The target was a DUF4176 domain-containing protein from Bacilli, possibly a single domain of it.

Target sequence: MLPIGSIVYLKEGTSKLMILNRAPILPSENEEQKGVMYDYSACIYPQGLDPNNVLYFNEENIDKVVSEGYKDEEEDRFQEIYDSWMKENGYTFERGTVSGPLK

Starting nanobody, numbered sequentially along the chain: QVQLQESGGGLVQAGGSLRLSCAASGRTFSLYVMAWFRQTPGKEREFVAAITLEYDITLYADSVKGRLTISRGNAKNTVSLQMNVLKPDDTAVYYCAAGLGDFPGFPDYWGQGTQVTVSS

Computed backbone of the complex, before any changes:
Amino acid sequence: MLPIGSIVYLKEGTSKLMILNRAPILPSENEEQKGVMYDYSACIYPQGLDPNNVLYFNEENIDKVVSEGYKDEEEDRFQEIYDSWMKENGYTFERGTVSGPLK
Amino acid sequence: QVQLQESGGGLVQAGGSLRLSCAASGRTFSLYVMAWFRQTPGKEREFVAAITLEYDITLYADSVKGRLTISRGNAKNTVSLQMNVLKPDDTAVYYCAAGLGDFPGFPDYWGQGTQVTVSS
Repeated sequence: MLPIGSIVYLKEGTSKLMILNRAPILPSENEEQKGVMYDYSACIYPQGLDPNNVLYFNEENIDKVVSEGYKDEEEDRFQEIYDSWMKENGYTFERGTVSGPLK
Repeated sequence: QVQLQESGGGLVQAGGSLRLSCAASGRTFSLYVMAWFRQTPGKEREFVAAITLEYDITLYADSVKGRLTISRGNAKNTVSLQMNVLKPDDTAVYYCAAGLGDFPGFPDYWGQGTQVTVSS
């Protein structure tokens, strides 16, 4: 899993994206109070965050990593906790999917 | 700069019910999730339930699904945990937690905890 601040291209995408968050949870379109989880949220690089234009995607949607974000012991700890929590609880959500070009 | 205050813990007989409450104060505008964890002595904190603050999406650990219900309180940044059909195995310190991101497994703020004791 990539750190926040990582710069990527998506498959079939043309814009660089900067990763803003990991494990974003969005509402399911068909079931109230049921969550859909993605691996990442991102903004368009270099414009930055537009609250109305945040992209959500998973590891399999990434074509190329242009630059990896800052990583230290706090990021390593986050990754350990994420992996452990997803192992115990991850099946309680739908996993979000991307079926076409994001940008 | 967020403080969390739990209330509602206590002693209850098996099969009984309890309602825990947690209020967040301070710089609460940045919170994305509130959650409950629990801990028995000598063990790691265990995730119980979470609610996202924008869309009220709820999540539960399998061990509590169907018996415990997390919900928003009447006041902003207040959550409750309704605990039904309590078992001795539910005995623990229950912690309110809150996060600056959606991921409920990595809270940024913790309450002091409230003891729940379920007697047989």

All structures and effects described here were predicted by computer, and none was measured.

The first variant put tryptophan in place of the nanobody's Tyr55, and glycine in place of both Asp56 and Phe103. Predicted binding was sharply reduced, and no reliable complex emerged. In CDR2, Tyr55 had rested on target Pro27 and Asp56 had grazed Gln33. Phe103, in CDR3, had lain against the target's Ala23, Phe78, Tyr82 and Trp85. Stripping a ring from that hydrophobic patch was a plausible cause, though the three mutations could not be separated.

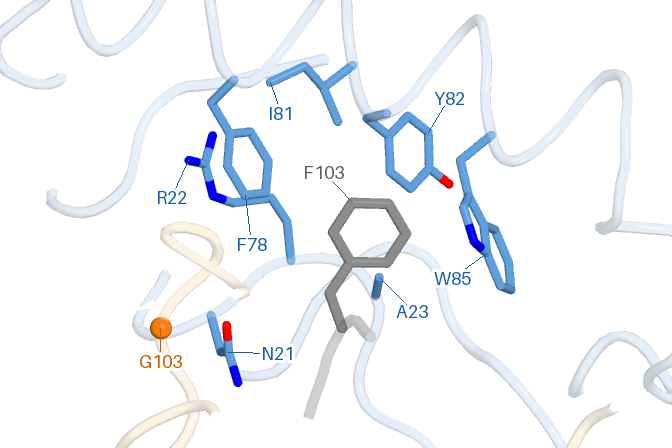
Glycine (orange) in place of Phe103 (gray), overlaid on the earlier pose, with target residues including Phe78, Tyr82 and Trp85 in blue. The close-ups each come from a single predicted structure, whose polar contacts are dashed; the description keeps to bonds found in a majority of the models.

With asparagine in place of Pro104 in CDR3, predicted affinity fell steeply. The proline had packed against target Trp85, whereas the variant had no dependable pose. A polar amide probably made a poor partner for the indole face, and the loop also lost proline's backbone restraint.

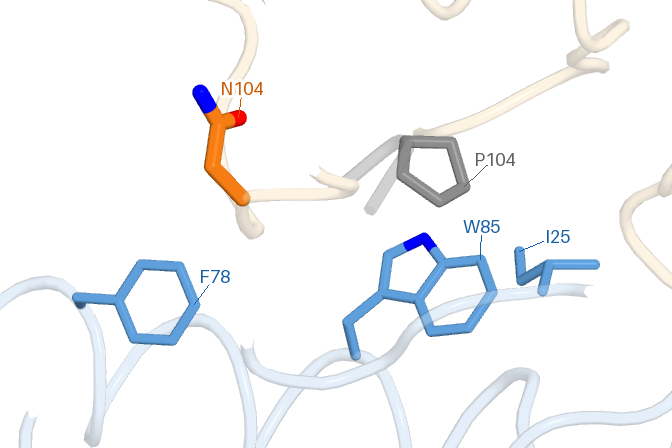
Asparagine in place of Pro104, overlaid on the earlier pose near target Ile25, Phe78 and Trp85.

Arginine in place of both Ile57 and Pro104, with tyrosine in place of Phe106, made the modelled interaction far weaker. Ile57, in CDR2, had touched target Ile25, Leu26, Pro27 and Gly35, while Phe106, in CDR3, had met Phe78 and Ile81 on a target helix. The binder could no longer be placed with confidence, perhaps because two long, charged side chains now faced largely nonpolar surfaces.

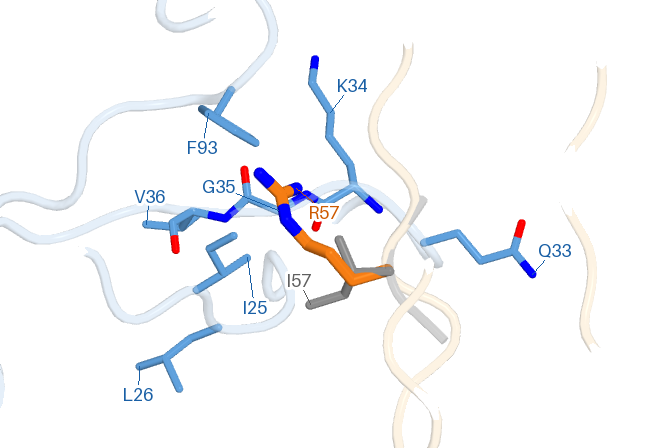
Arginine in place of Ile57, overlaid on the earlier pose near target Ile25, Leu26 and Gly35.

Next came alanine in place of both Ile57 and Gly105, with tyrosine in place of Phe106. Predicted binding improved, and this became the working design. Ala57 retained only target Pro27, but the binder's Thr52 now reached Ile25, Tyr55 reached Leu102, and Thr58 gained a backbone hydrogen bond to Gly35. Ala105 packed on target Trp85, which the glycine had only brushed, and Tyr106 kept Phe78 and Ile81. A smaller residue 57 may have let CDR2 settle closer, but the credit belonged to the set.

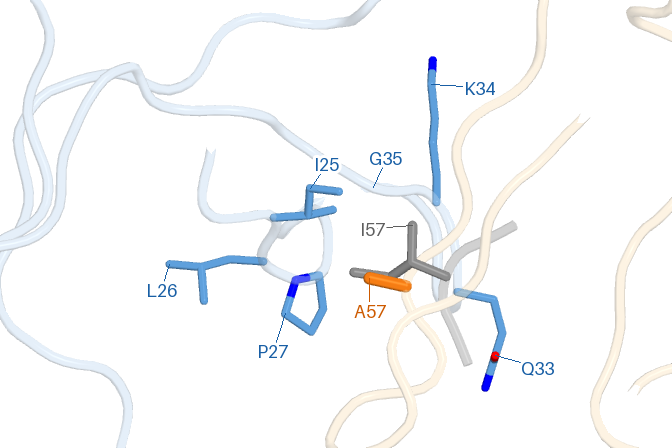
Alanine in place of Ile57, beside target Ile25, Leu26, Pro27 and Gly35.

Isoleucine in place of Met34, tyrosine in place of Thr52 and phenylalanine in place of Tyr106 together lowered predicted affinity greatly. Binder residue 34, in CDR1, made no stable contact either way. Tyr52 traded packing on target Ile25 for a hydrogen bond to its backbone and packing on Leu26 and Pro27, while Phe106 added Tyr82 and Trp85. Elsewhere, Tyr55 lost target Leu102 and Pro104 lost Ile25. With gains alongside losses, the contacts did not account for so large a drop.

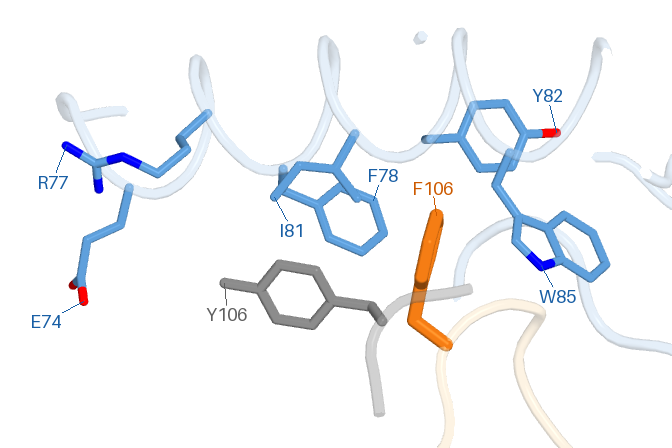
Phenylalanine in place of Tyr106, with target Phe78, Ile81, Tyr82 and Trp85.

When isoleucine alone was put in place of Pro104, the modelled interaction became much weaker. The proline had touched both target Ile25 and Trp85, and no credible pose remained without it. Hydrophobicity was evidently not enough, and the site seemed to prefer a compact side chain.

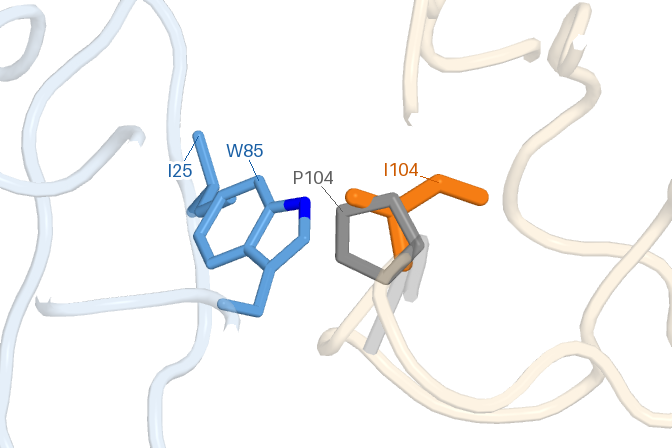
Isoleucine in place of Pro104, beside target Ile25 and Trp85.

Isoleucine in place of Leu59, in CDR2, left predicted binding essentially unchanged. Both isomers packed on target Ile25, Gly35, Trp85 and Phe93, suggesting that this patch accepted either branching pattern. Ala57 picked up target Leu26 and Tyr55 lost Leu102. The working design kept its leucine.

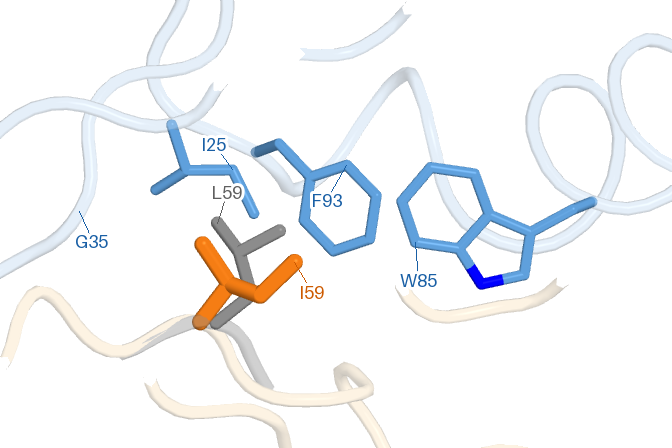
Isoleucine in place of Leu59, among target Ile25, Gly35, Trp85 and Phe93.

With isoleucine in place of Asp56, predicted affinity dropped heavily and the docking became uncertain. The aspartate had made only a glancing contact with target Gln33, too little to explain this. It may have supported the CDR2 turn, since aspartate adopts backbone angles that β-branched isoleucine tolerates poorly.

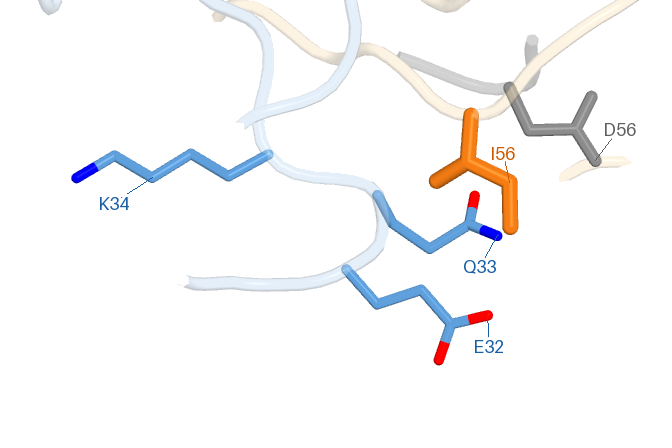
Isoleucine in place of Asp56, overlaid on the earlier pose near target Glu32, Gln33 and Lys34.

Serine in place of Ala57, glutamate in place of Asp102 and proline in place of Tyr106 reduced predicted binding severely, leaving no trustworthy pose. In CDR3, Asp102 had hydrogen-bonded to target Asn21 and packed on Pro24, a geometry that a longer acid might miss. Proline also removed the aromatic ring from target Phe78 and Ile81, and serine added polarity beside Pro27. Any of these could have contributed.

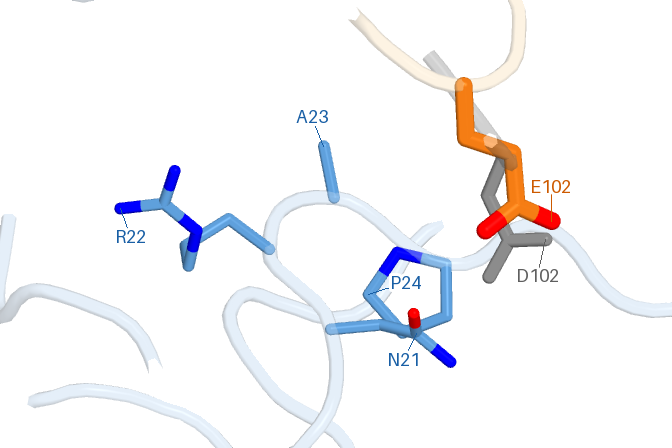
Glutamate in place of Asp102, beside target Asn21, Arg22, Ala23 and Pro24.

Phenylalanine in place of Tyr106, now on its own, left the modelled interaction about as strong as before, and the tyrosine stayed. Either ring packed on target Phe78 and Ile81, so the hydroxyl appeared dispensable. This pointed to the mutations at binder positions 34 and 52 as the likelier trouble in the earlier variant that shared this change.

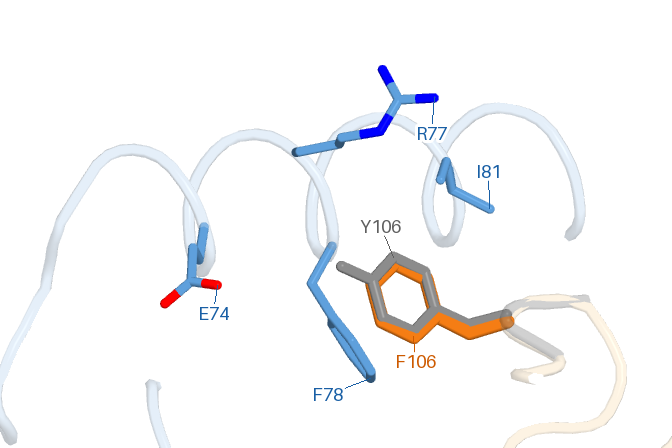
Phenylalanine in place of Tyr106, beside target Glu74, Arg77, Phe78 and Ile81.

Another variant carried lysine in place of Thr58, leucine in place of Phe103 and arginine in place of Tyr106. Predicted affinity fell a long way, with no convincing complex. Thr58, in CDR2, had paired its backbone with target Gln33 and Gly35, and had made a further hydrogen bond to the Gln33 backbone. The other two mutations removed both CDR3 rings from around target Phe78 and Ile81, which leucine and arginine probably could not cover as well.

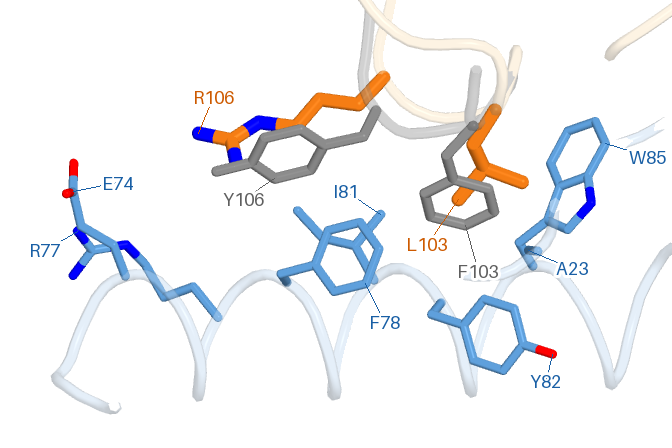
Leucine in place of Phe103 and arginine in place of Tyr106, with target Phe78, Ile81, Tyr82 and Trp85.

Tyrosine in place of both Thr52 and Asp102, with glycine in place of Asp56, left the modelled interaction far weaker and its geometry unresolved. Large rings had replaced short side chains at target Ile25 and at Asn21 and Pro24, so crowding was one possibility. Added flexibility in CDR2, where Asp56 had skimmed target Gln33, was another.

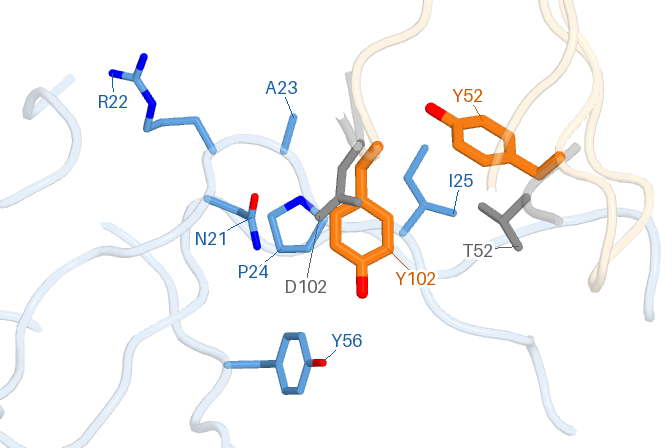
Tyrosine in place of Asp102 and of Thr52, near the target stretch from Asn21 to Ile25.

Threonine in place of Tyr55, isoleucine in place of Leu59 and tyrosine in place of Phe103 greatly reduced predicted binding. No reliable pose was found. Since the mutation at 59 had been neutral alone, suspicion fell on the others. Threonine offered less surface than the ring that had covered target Leu26, Pro27 and Leu102, and a hydroxyl at 103 may have fitted badly among Ala23, Phe78, Ile81, Tyr82 and Trp85.

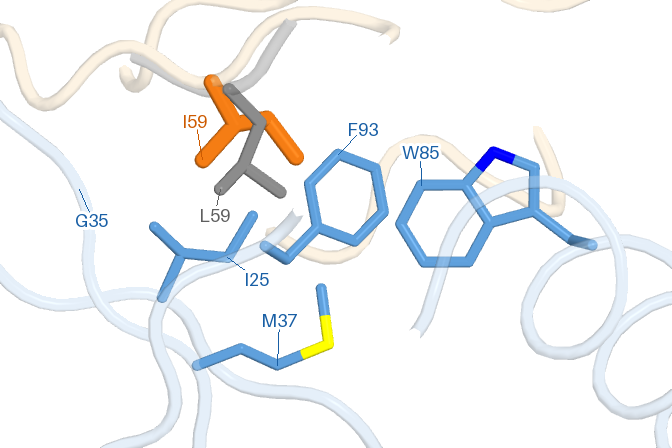
Isoleucine in place of Leu59, with target Ile25, Gly35, Met37, Trp85 and Phe93.

Leucine in place of Thr52 caused a large fall in predicted affinity. Threonine had packed on target Ile25, and although leucine would seem a natural partner for that residue, the variant had no well-defined pose. Together with the two tyrosine variants, this suggested limited room at 52, or a need for threonine's hydroxyl.

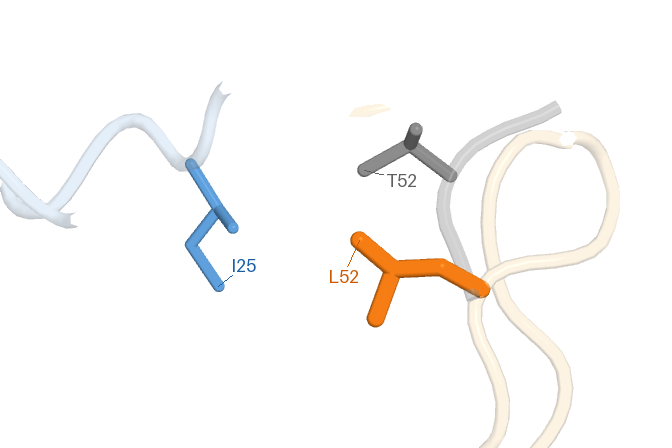
Leucine in place of Thr52, next to target Ile25.

With histidine in place of Ala57, the modelled interaction weakened drastically and the binder's placement became doubtful. Alanine had fitted against target Pro27, right beside the backbone pairing made by binder Thr58. A rigid, polar ring there may have held the two chains apart.

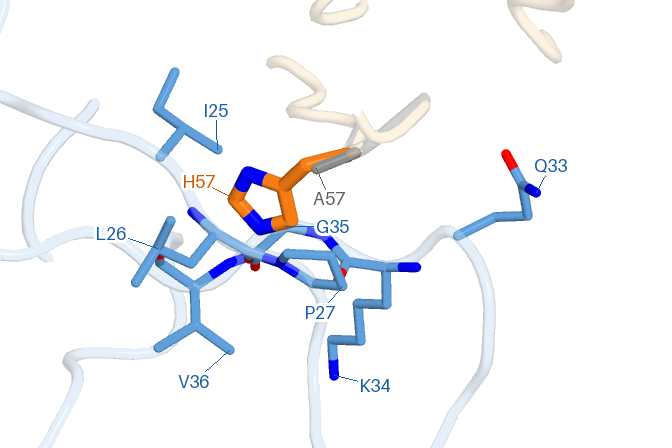
Histidine in place of Ala57, overlaid on the earlier pose near target Ile25, Pro27 and Gly35.

Lysine in place of Tyr32, in CDR1, raised predicted affinity, and the mutation joined the working design. The tyrosine had made no persistent contact, and the lysine only just reached target Asn21. Meanwhile binder Asp102 lost its hydrogen bond to Asn21, and Tyr55 lost target Leu102. These contacts did not explain the gain, which may have been an indirect effect on the neighbouring loops.

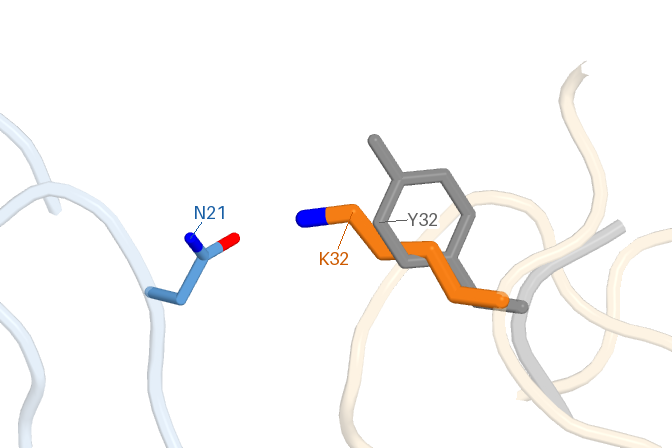
Lysine in place of Tyr32, near target Asn21.

Tyrosine in place of Ala57, tryptophan in place of Asp102 and aspartate in place of Tyr106 reduced predicted binding very substantially, and no dependable complex formed. Bulky rings replaced small residues that had packed on target Pro27 and on Asn21 and Pro24, while a carboxylate replaced the ring against Phe78 and Ile81. Crowding and a misplaced charge were both reasonable explanations.

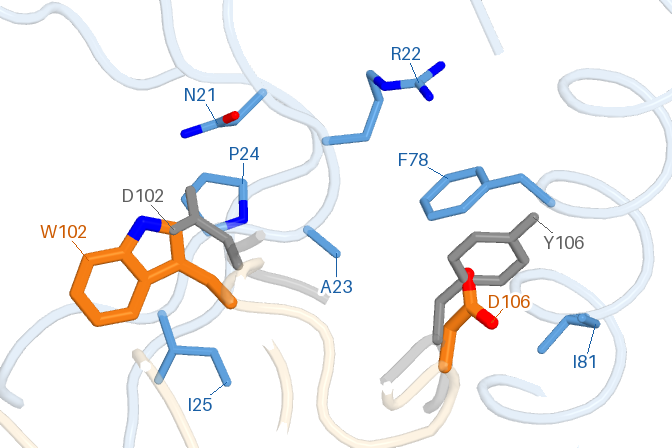
Tryptophan in place of Asp102 and aspartate in place of Tyr106, with target Asn21, Pro24, Phe78 and Ile81.

With threonine in place of Ala57, valine in place of Pro104 and phenylalanine in place of Tyr106, predicted affinity held roughly level, and the variant was not adopted. Thr57 touched target Ile25 and Gly35 instead of Pro27, Val104 kept Trp85 but not Ile25, and Phe106 added Arg77. Binder Asp102 gained a backbone hydrogen bond with Asn21, while Leu59 lost Gly35 and Trp85. Proline was thus replaceable in this setting, perhaps because valine is closer to it in size than isoleucine is.

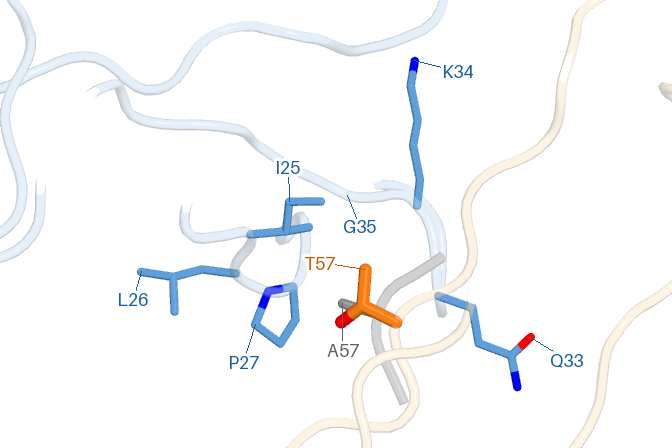
Threonine in place of Ala57, beside target Ile25, Pro27 and Gly35.

Isoleucine in place of Leu59, tried with Lys32 present, again made no appreciable difference to predicted binding. It kept target Ile25, Trp85 and Phe93 but lost Gly35, suggesting that the hydrophobic partners mattered more. Leucine was retained.

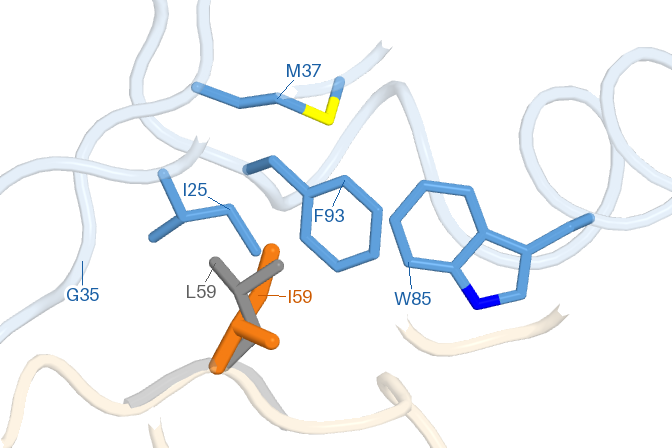
Isoleucine in place of Leu59, among target Ile25, Gly35, Met37, Trp85 and Phe93.

The best design overall carried lysine in place of Tyr32, alanine in place of Ile57 and Gly105, and tyrosine in place of Phe106. Its predicted binding was far better than that of the starting nanobody, though the modelled interface was only moderately certain.

Final sequence: QVQLQESGGGLVQAGGSLRLSCAASGRTFSLKVMAWFRQTPGKEREFVAAITLEYDATLYADSVKGRLTISRGNAKNTVSLQMNVLKPDDTAVYYCAAGLGDFPAYPDYWGQGTQVTVSS

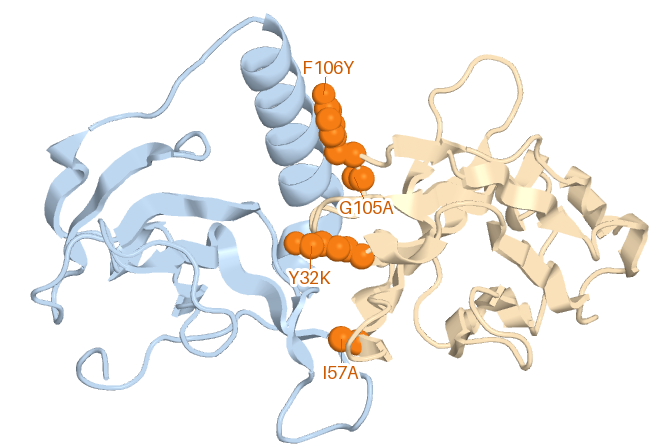
The final complex, with the target pale blue, the binder pale orange and the side chains that differ from the start as orange spheres.

The predictions favored a binder that covered the target's helical face at Phe78, Ile81, Tyr82 and Trp85 with nonpolar CDR3 side chains. That meant phenylalanine at 103, a compact residue at 104 (proline, or valine in one combination), alanine at 105 as part of a successful set, and either tyrosine or phenylalanine at 106. Framework Phe47 also packed on target Trp85, and leucine or isoleucine at binder position 59 bridged that residue to Ile25 and Phe93.

Along target Ile25 to Pro27, the predictions favored Thr52, Tyr55 and a small residue such as alanine or threonine at 57, with Thr58 pairing its backbone to target Gln33 and Gly35. Binder Asp56 was worth keeping despite its slight contact, and lysine was preferred to tyrosine at 32, near target Asn21. The mutations to avoid were larger side chains at 52, a ring at 57, isoleucine at 56, and asparagine or isoleucine at 104. Replacing binder Phe103 or Asp102, or bringing charge against the helical face, also accompanied much weaker predicted binding, though only in variants with several mutations.